Researcher: The target is a YdhG-like domain-containing protein from unclassified Bacteroidota, possibly just one domain: MLGKYNHVDEYMQHLPSWMQPVFNQVRMLLLTFPEVTEKIRYNTPFYDCNGKMMIYFTVFQKTKLVLGFCNGYLLTDDVGILLHNQKQKYIRHWEFMHGAFIQDELLVQYIQQAINVSIHLQQTKHERKTR

The starting binder is a nanobody, numbered sequentially along its chain: EVQLVESGGGVVQPGGSLRLSCAASGSDFSEYDLAWYRQAPGKQRELVALIIGEDIIKSADSVKGRFTISRVNAKDTVYLQMNSLRPEDTALYYCYMHYEEDDVEEEYWGQGTLVTVSS

Co-folded model of the target and the binder:
């Protein structure tokens, strides 16, 4: 068994205290989408789109709460909010630091894009498998 | 049936390097999450490095900066590049493969490959 936590609530309780309200606010936005399901994988909260990995939380050096977009390379990022770790080919990150102001409408737009990209990729992958 | 075969273990001096390999057969490797675990004598098995999907990587603090996990799906192989080896890295290293989607969960373990770091 790889993970220590059975539920996302346990994960949240172990975050630095300032991260907890930020985590909950973003989590609630994610869960407003009917395509999105929440689960814990390897001690990490994931937000799947129709059963496929789409978005996850992680923490960097206890100073940043990080929202990872698994197919972030395909998102349109005109405002430049997404960061790219060069070790990660596909993933892009939205980072929240202490005192972060959460832009709910912008975040909802990025989540909706991620959902659209995930659905498109799932359709394309299905077509390749059925050839 | 799925089988995992590790290789690349051996005896090495402190400061040395080894690359462990784990080849999978019997399943589409690309659909699995992959990890290396290790177990030193008298200790609990512990996670060393994990790759979720294609490139989400988590590592134990004790090996960060020294060990790198990678996968090559075309070869059905996961690697652990181990640099700057220390005596405390001496352990039996296990390849691990895990799938969890919807209500289905599968996990597979290799038999292990021994790494000994000593002068």
């Amino acid at each position: 068994m790889l993970g220590k936590y059975n539920h996302v609530d346990e994960y949240m309780q172990h975050l630095p205290s300032w991260m907890q309200p930020v985590f909950n606010q973003v989590r609630m936005l994610l869960l407003t989408f009917p395509e999105v399901t929440e689960k814990i994988r390897y001690n990490t909260p994931f937000y799947d789109c129709n059963g496929k990995m789409m978005i996850y939380f992680t923490v960097f050096q206890k100073t940043k709460l990080v929202l990872g977009f698994c197919n972030g390379y395909l998102l349109t990022d005109d405002v430049g909010i997404l960061l790219h770790n060069q070790k990660q080919k596909y993933i892009r990150h939205w980072e929240f630091m202490h005192g972060a102001f959460i832009q709910d409408e912008l975040l909802v737009q990025y989540i909706q894009q991620a959902i659209n990209v995930s659905i498109h990729l799932q359709q394309t992958k299905h077509e390749r498998k059925t050839r | 049936e799925v089988q995992l075969v590790e290789s690349g273990g051996g005896v090495v001096q402190p400061g040395g390097s080894l690359r462990l390999s784990c080849a999978a057969s019997g399943s589409d490797f690309s659909e699995y999450d992959l990890a290396w675990y290790r177990q030193a004598p008298g200790k609990q098995r512990e996670l060393v490095a994990l790759i979720i999907g294609e490139d989400i990587i988590k590592s134990a603090d004790s090996v960060k900066g020294r060990f790198t996990i990678s996968r090559v799906n075309a070869k059905d192989t996961v690697y652990l590049q181990m640099n700057s080896l220390r005596p405390e890295d001496t352990a039996l290293y296990y390849c691990y493969m895990h799938y969890e989607e919807d209500d289905v969960e599968e996990e597979y373990w290799g038999q292990g490959t021994l790494v000994t770091v000593s002068s």

How does it sit?

Modeller: It has no reliable placement on the target. All structures and binding effects here are computed, not measured, and may be mistaken.

Researcher: The first step changes CDR2: I to E at position 52 and D to F at position 55.

Modeller: Neither old residue has dependable contacts. Predicted binding is weaker, and with the pose still uncertain, no structural explanation is available.

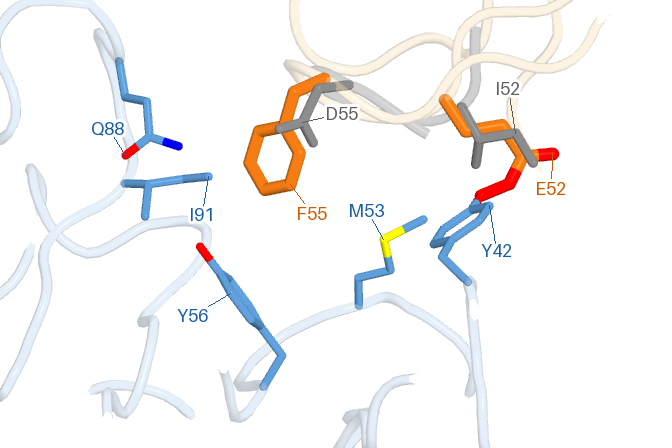
I to E at 52 and D to F at 55 near target Y42, M53 and Q88, with old side chains gray, new ones orange and target residues blue. In every panel, a dashed line is a polar contact in that particular model; the text goes by what most predictions agree on, which may be fewer bonds.

Researcher: What about D to W at position 55 alone?

Modeller: This is predicted to impair binding. The pose stays unresolved, though both losing variants replace this aspartate with an aromatic residue.

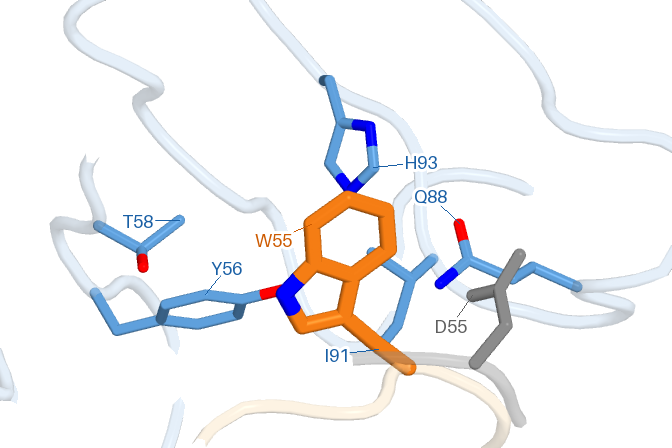
D to W at 55, with target Y56, Q88 and I91.

Researcher: And H to F at position 98, in CDR3?

Modeller: The histidine has no established partner. Predicted binding weakens, with no trustworthy pose to show why.

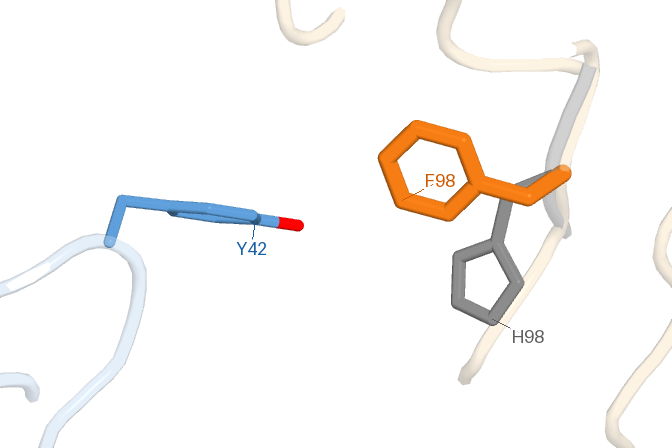
H to F at 98, with target Y42.

Researcher: E to G at position 101, in the same loop?

Modeller: The glutamate's contacts are also unknown. Predicted binding hardly changes and placement remains uncertain, so the starting design stays the parent, the best so far.

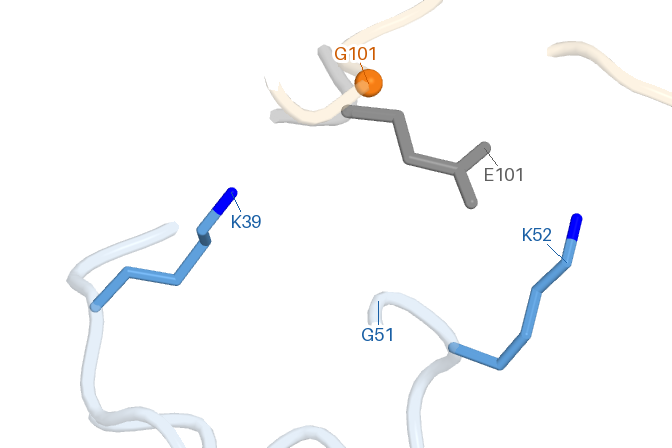
E to G at 101, with target K39 and K52.

Researcher: K to L at position 58, in CDR2?

Modeller: The lysine has no defined contacts. This substitution is predicted to improve binding and is kept. A credible pose emerges, with leucine against target T44, suggesting that this spot prefers a nonpolar side chain to a charged one.

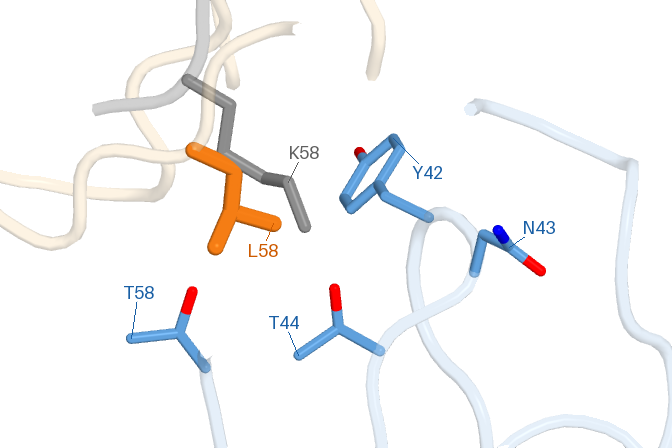
K to L at 58, with target Y42 and T44.

Researcher: From that parent, L to M at position 58 with H to K at position 98?

Modeller: Binder L58 rests on target T44, and binder H98 packs and hydrogen-bonds with target Y42. Predicted binding is about level, so the parent stands. The pose shifts: methionine also reaches target F46 and Y56, while lysine only grazes Y42. A gain and a loss may cancel.

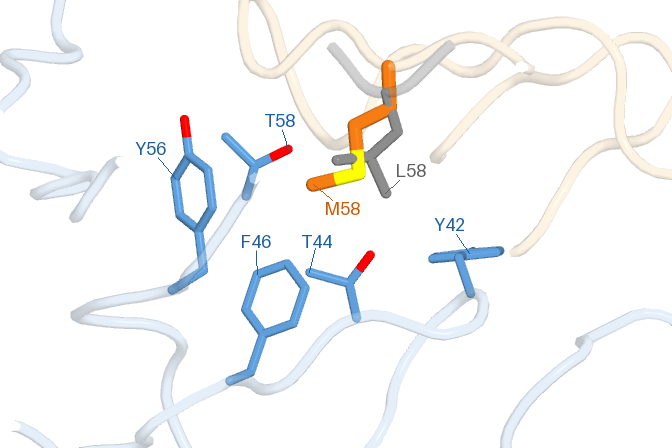
L to M at 58, with target T44, F46 and Y56.

Researcher: I to L at position 56, in CDR2?

Modeller: The isoleucine touches target M53, Y56, C70 and I91. Predicted binding is essentially unchanged, and the substitution is dropped. Leucine meets target F46, Y56 and I91, apparently trading one hydrophobic fit for another.

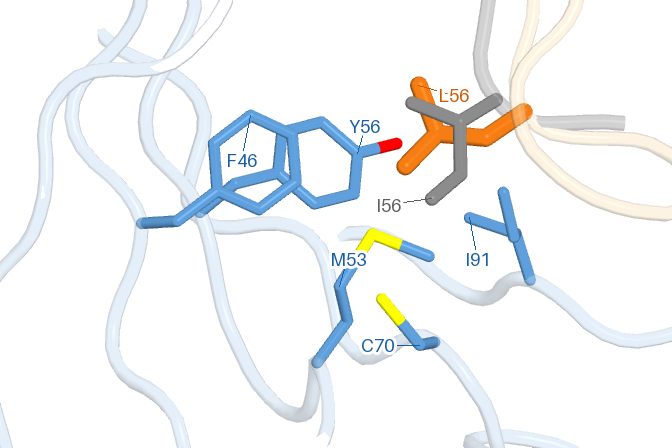
I to L at 56, with target F46, Y56 and I91.

Researcher: And I to P at position 56?

Modeller: Replacing that same isoleucine gives stronger predicted binding and a new parent. The binder repositions, with proline against target K87 and its backbone hydrogen-bonded to target Q88. Binder I57 takes over the patch of target F46, Y56 and I91, although some packing on target Y42 and L2 is lost. Proline's restricted backbone may favor this arrangement.

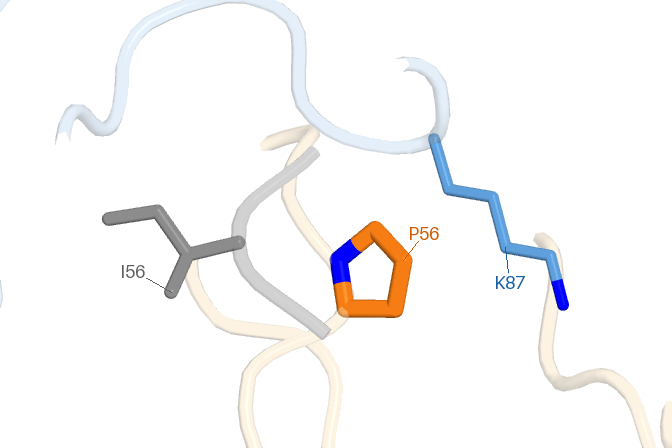
I to P at 56, with target K87.

Researcher: Then I to Y at position 57?

Modeller: That isoleucine covers the patch just described. The substitution is predicted to impair binding and is discarded. Tyrosine touches target T44, F46 and Y56 and hydrogen-bonds to the backbone of target F57, but misses I91. Binder I52 also leaves target M53. Those losses may outweigh the gains, which include a salt bridge from binder E101 to target K129.

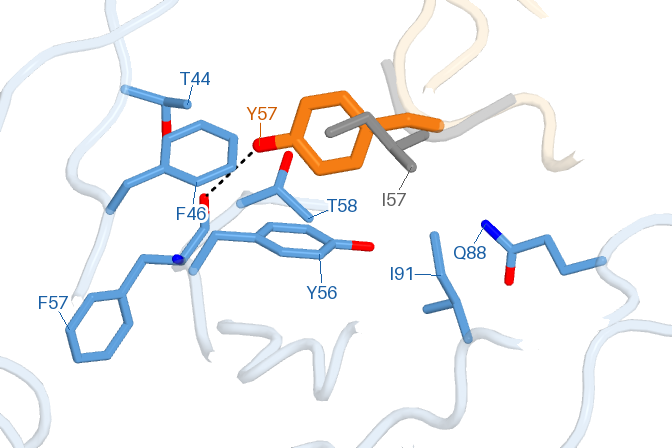
I to Y at 57, with target T44, F46, Y56 and F57.

Researcher: What about E to D at position 54, I to Y at 57, H to L at 98 and E to D at 106 together?

Modeller: Binder E54 leans on target Y90, I57 covers its patch, H98 hydrogen-bonds to target Y42, and E106 has no lasting contact. Predicted binding is stronger, and all four carry forward. Tyrosine now spans target F46, Y56, C70 and I91, and leucine packs against Y42. Binder D54 only brushes the target, and D106 stays clear. Since tyrosine alone loses, its fit probably depends on its companions, and no single substitution earns the credit.

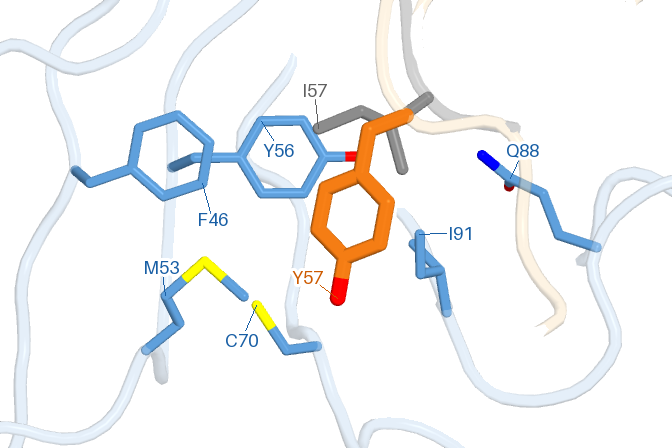
I to Y at 57, with target F46, Y56, C70 and I91.

Researcher: Y to K at position 99 and V to Y at position 104, both in CDR3?

Modeller: Neither old residue holds a persistent target contact. The pair is predicted to improve binding and joins the parent. The new residues make none either, though binder framework D61 now meets target Q61. Any effect is probably indirect.

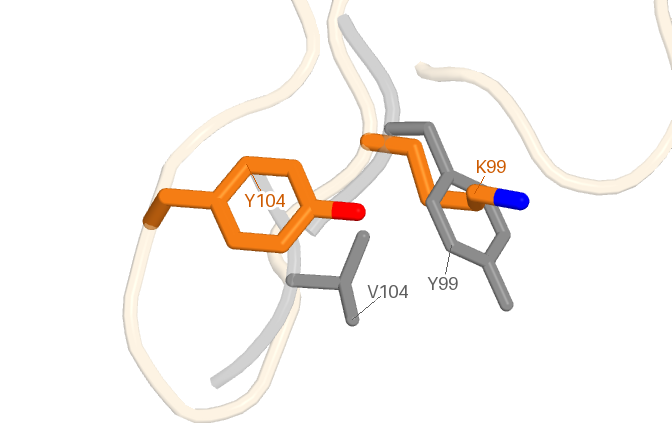
Y to K at 99 and V to Y at 104, with no target residue close enough to draw.

Researcher: L to K at position 50, in CDR2?

Modeller: The leucine lies against target Y42. Predicted binding is far weaker, and the pose is no longer reliable. A charged group is probably costly where nonpolar packing covers that ring.

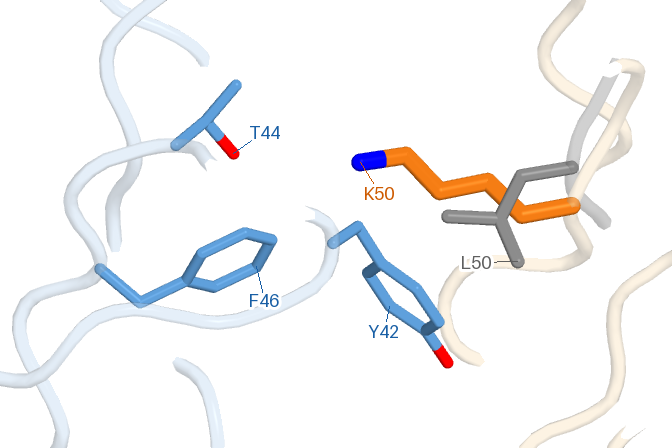
L to K at 50, with target Y42, T44 and F46.

Researcher: S to N at position 30, D to Y at 54, Y to F at 57 and E to D at 100?

Modeller: Binder S30, in CDR1, has no regular partner, D54 skims target K89 and Y90, Y57 fills the hydrophobic patch, and E100 forms salt bridges with target K39 and R41. Together these are predicted to impair binding severely. The salt bridges survive and binder Y54 packs on Y90, but phenylalanine misses C70 and I91, while binder P56 and L58 lose packing. CDR2 may be seated less well, though the responsible substitution is unclear.

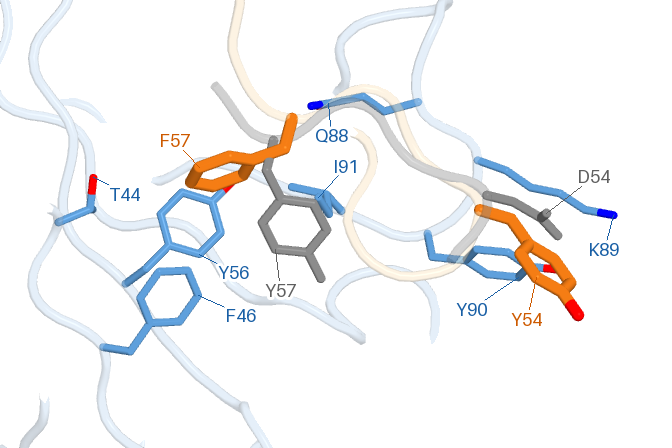
Y to F at 57 and D to Y at 54, with target F46, Y56 and Y90.

Researcher: I to Y at position 52, D to S at 54, Y to R at 57 and L to F at 98?

Modeller: Binder I52 touches target M53 and binder L98 touches target Y42, with D54 and Y57 as before. Predicted binding falls sharply, and no dependable pose remains. Arginine in a hydrophobic patch is one suspect, crowding by the new rings another.

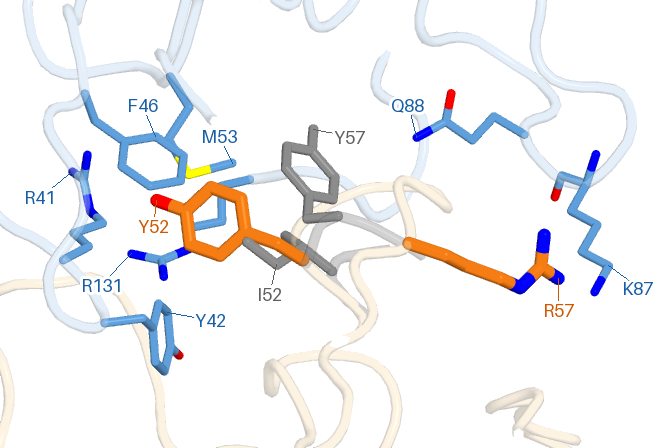
Y to R at 57 and I to Y at 52, with target Y42, F46 and M53.

Researcher: I to Q at position 52 by itself?

Modeller: Replacing the isoleucine beside target M53 makes predicted binding much weaker. Glutamine still touches M53, and binder L58 even gains contacts, so lost contacts don't explain it. A polar amide may suit these nonpolar surroundings poorly.

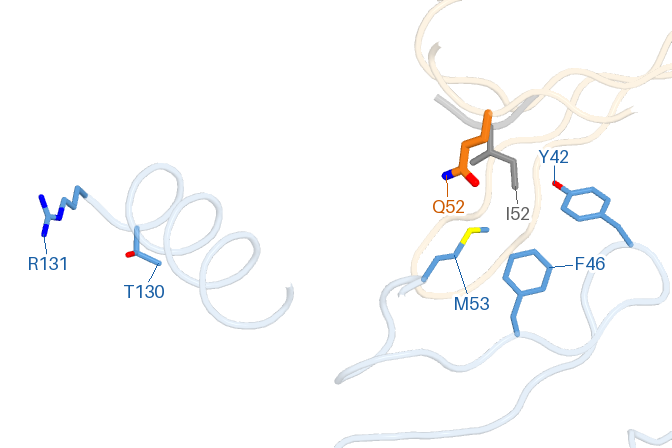
I to Q at 52, with target Y42, F46 and M53.

Researcher: G to H at position 53?

Modeller: This CDR2 glycine has no sustained target contact. The substitution is predicted to impair binding greatly. Histidine finds no partner either, and binder L58 slips off target T44. The loop may need glycine's small size or backbone freedom.

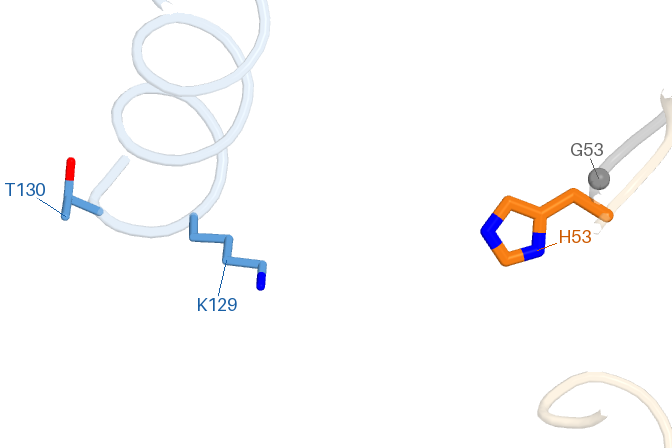
G to H at 53, with target K129 and T130.

Researcher: Which design comes out best?

Modeller: The parent completed by K99 and Y104, which also carries D54, P56, Y57, L58, L98 and D106. Its modelled interface is confident, and its predicted binding far exceeds the start's: EVQLVESGGGVVQPGGSLRLSCAASGSDFSEYDLAWYRQAPGKQRELVALIIGDDPYLSADSVKGRFTISRVNAKDTVYLQMNSLRPEDTALYYCYMLKEEDDYEDEYWGQGTLVTVSS

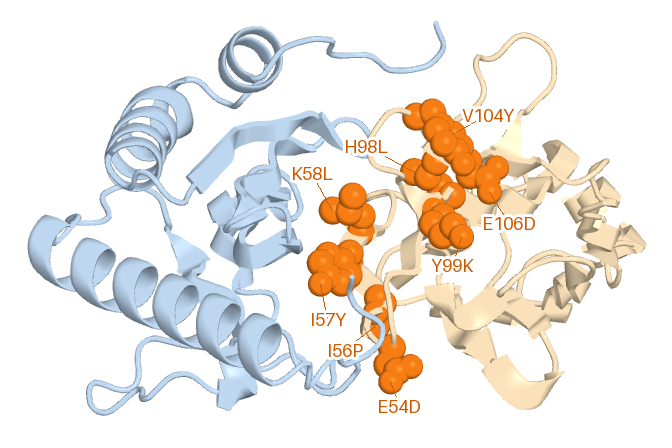
The final complex, target pale blue and binder pale orange, with side chains that differ from the start as orange spheres.

Researcher: What does this target want from a binder?

Modeller: The predictions favor a largely nonpolar CDR2 face: I52 on target M53, L58 on target T44 and Y56, and, given suitable companions, Y57 across target F46, Y56, C70 and I91. Binder L50, L98 and D33 surround target Y42, the aspartate adding a hydrogen bond.

Polar anchors complete the modelled interface. Binder D55 hydrogen-bonds to the target backbone at K89, Y90 and I91, beside P56 at target K87 and Q88, while acidic binder E100 pairs with target K39 and R41.

The predictions favor keeping glycine at binder position 53 and avoiding lysine at 50 or 58, polar residues at 52, and aromatics at 55 or 98, although the evidence on aromatics comes from uncertain poses.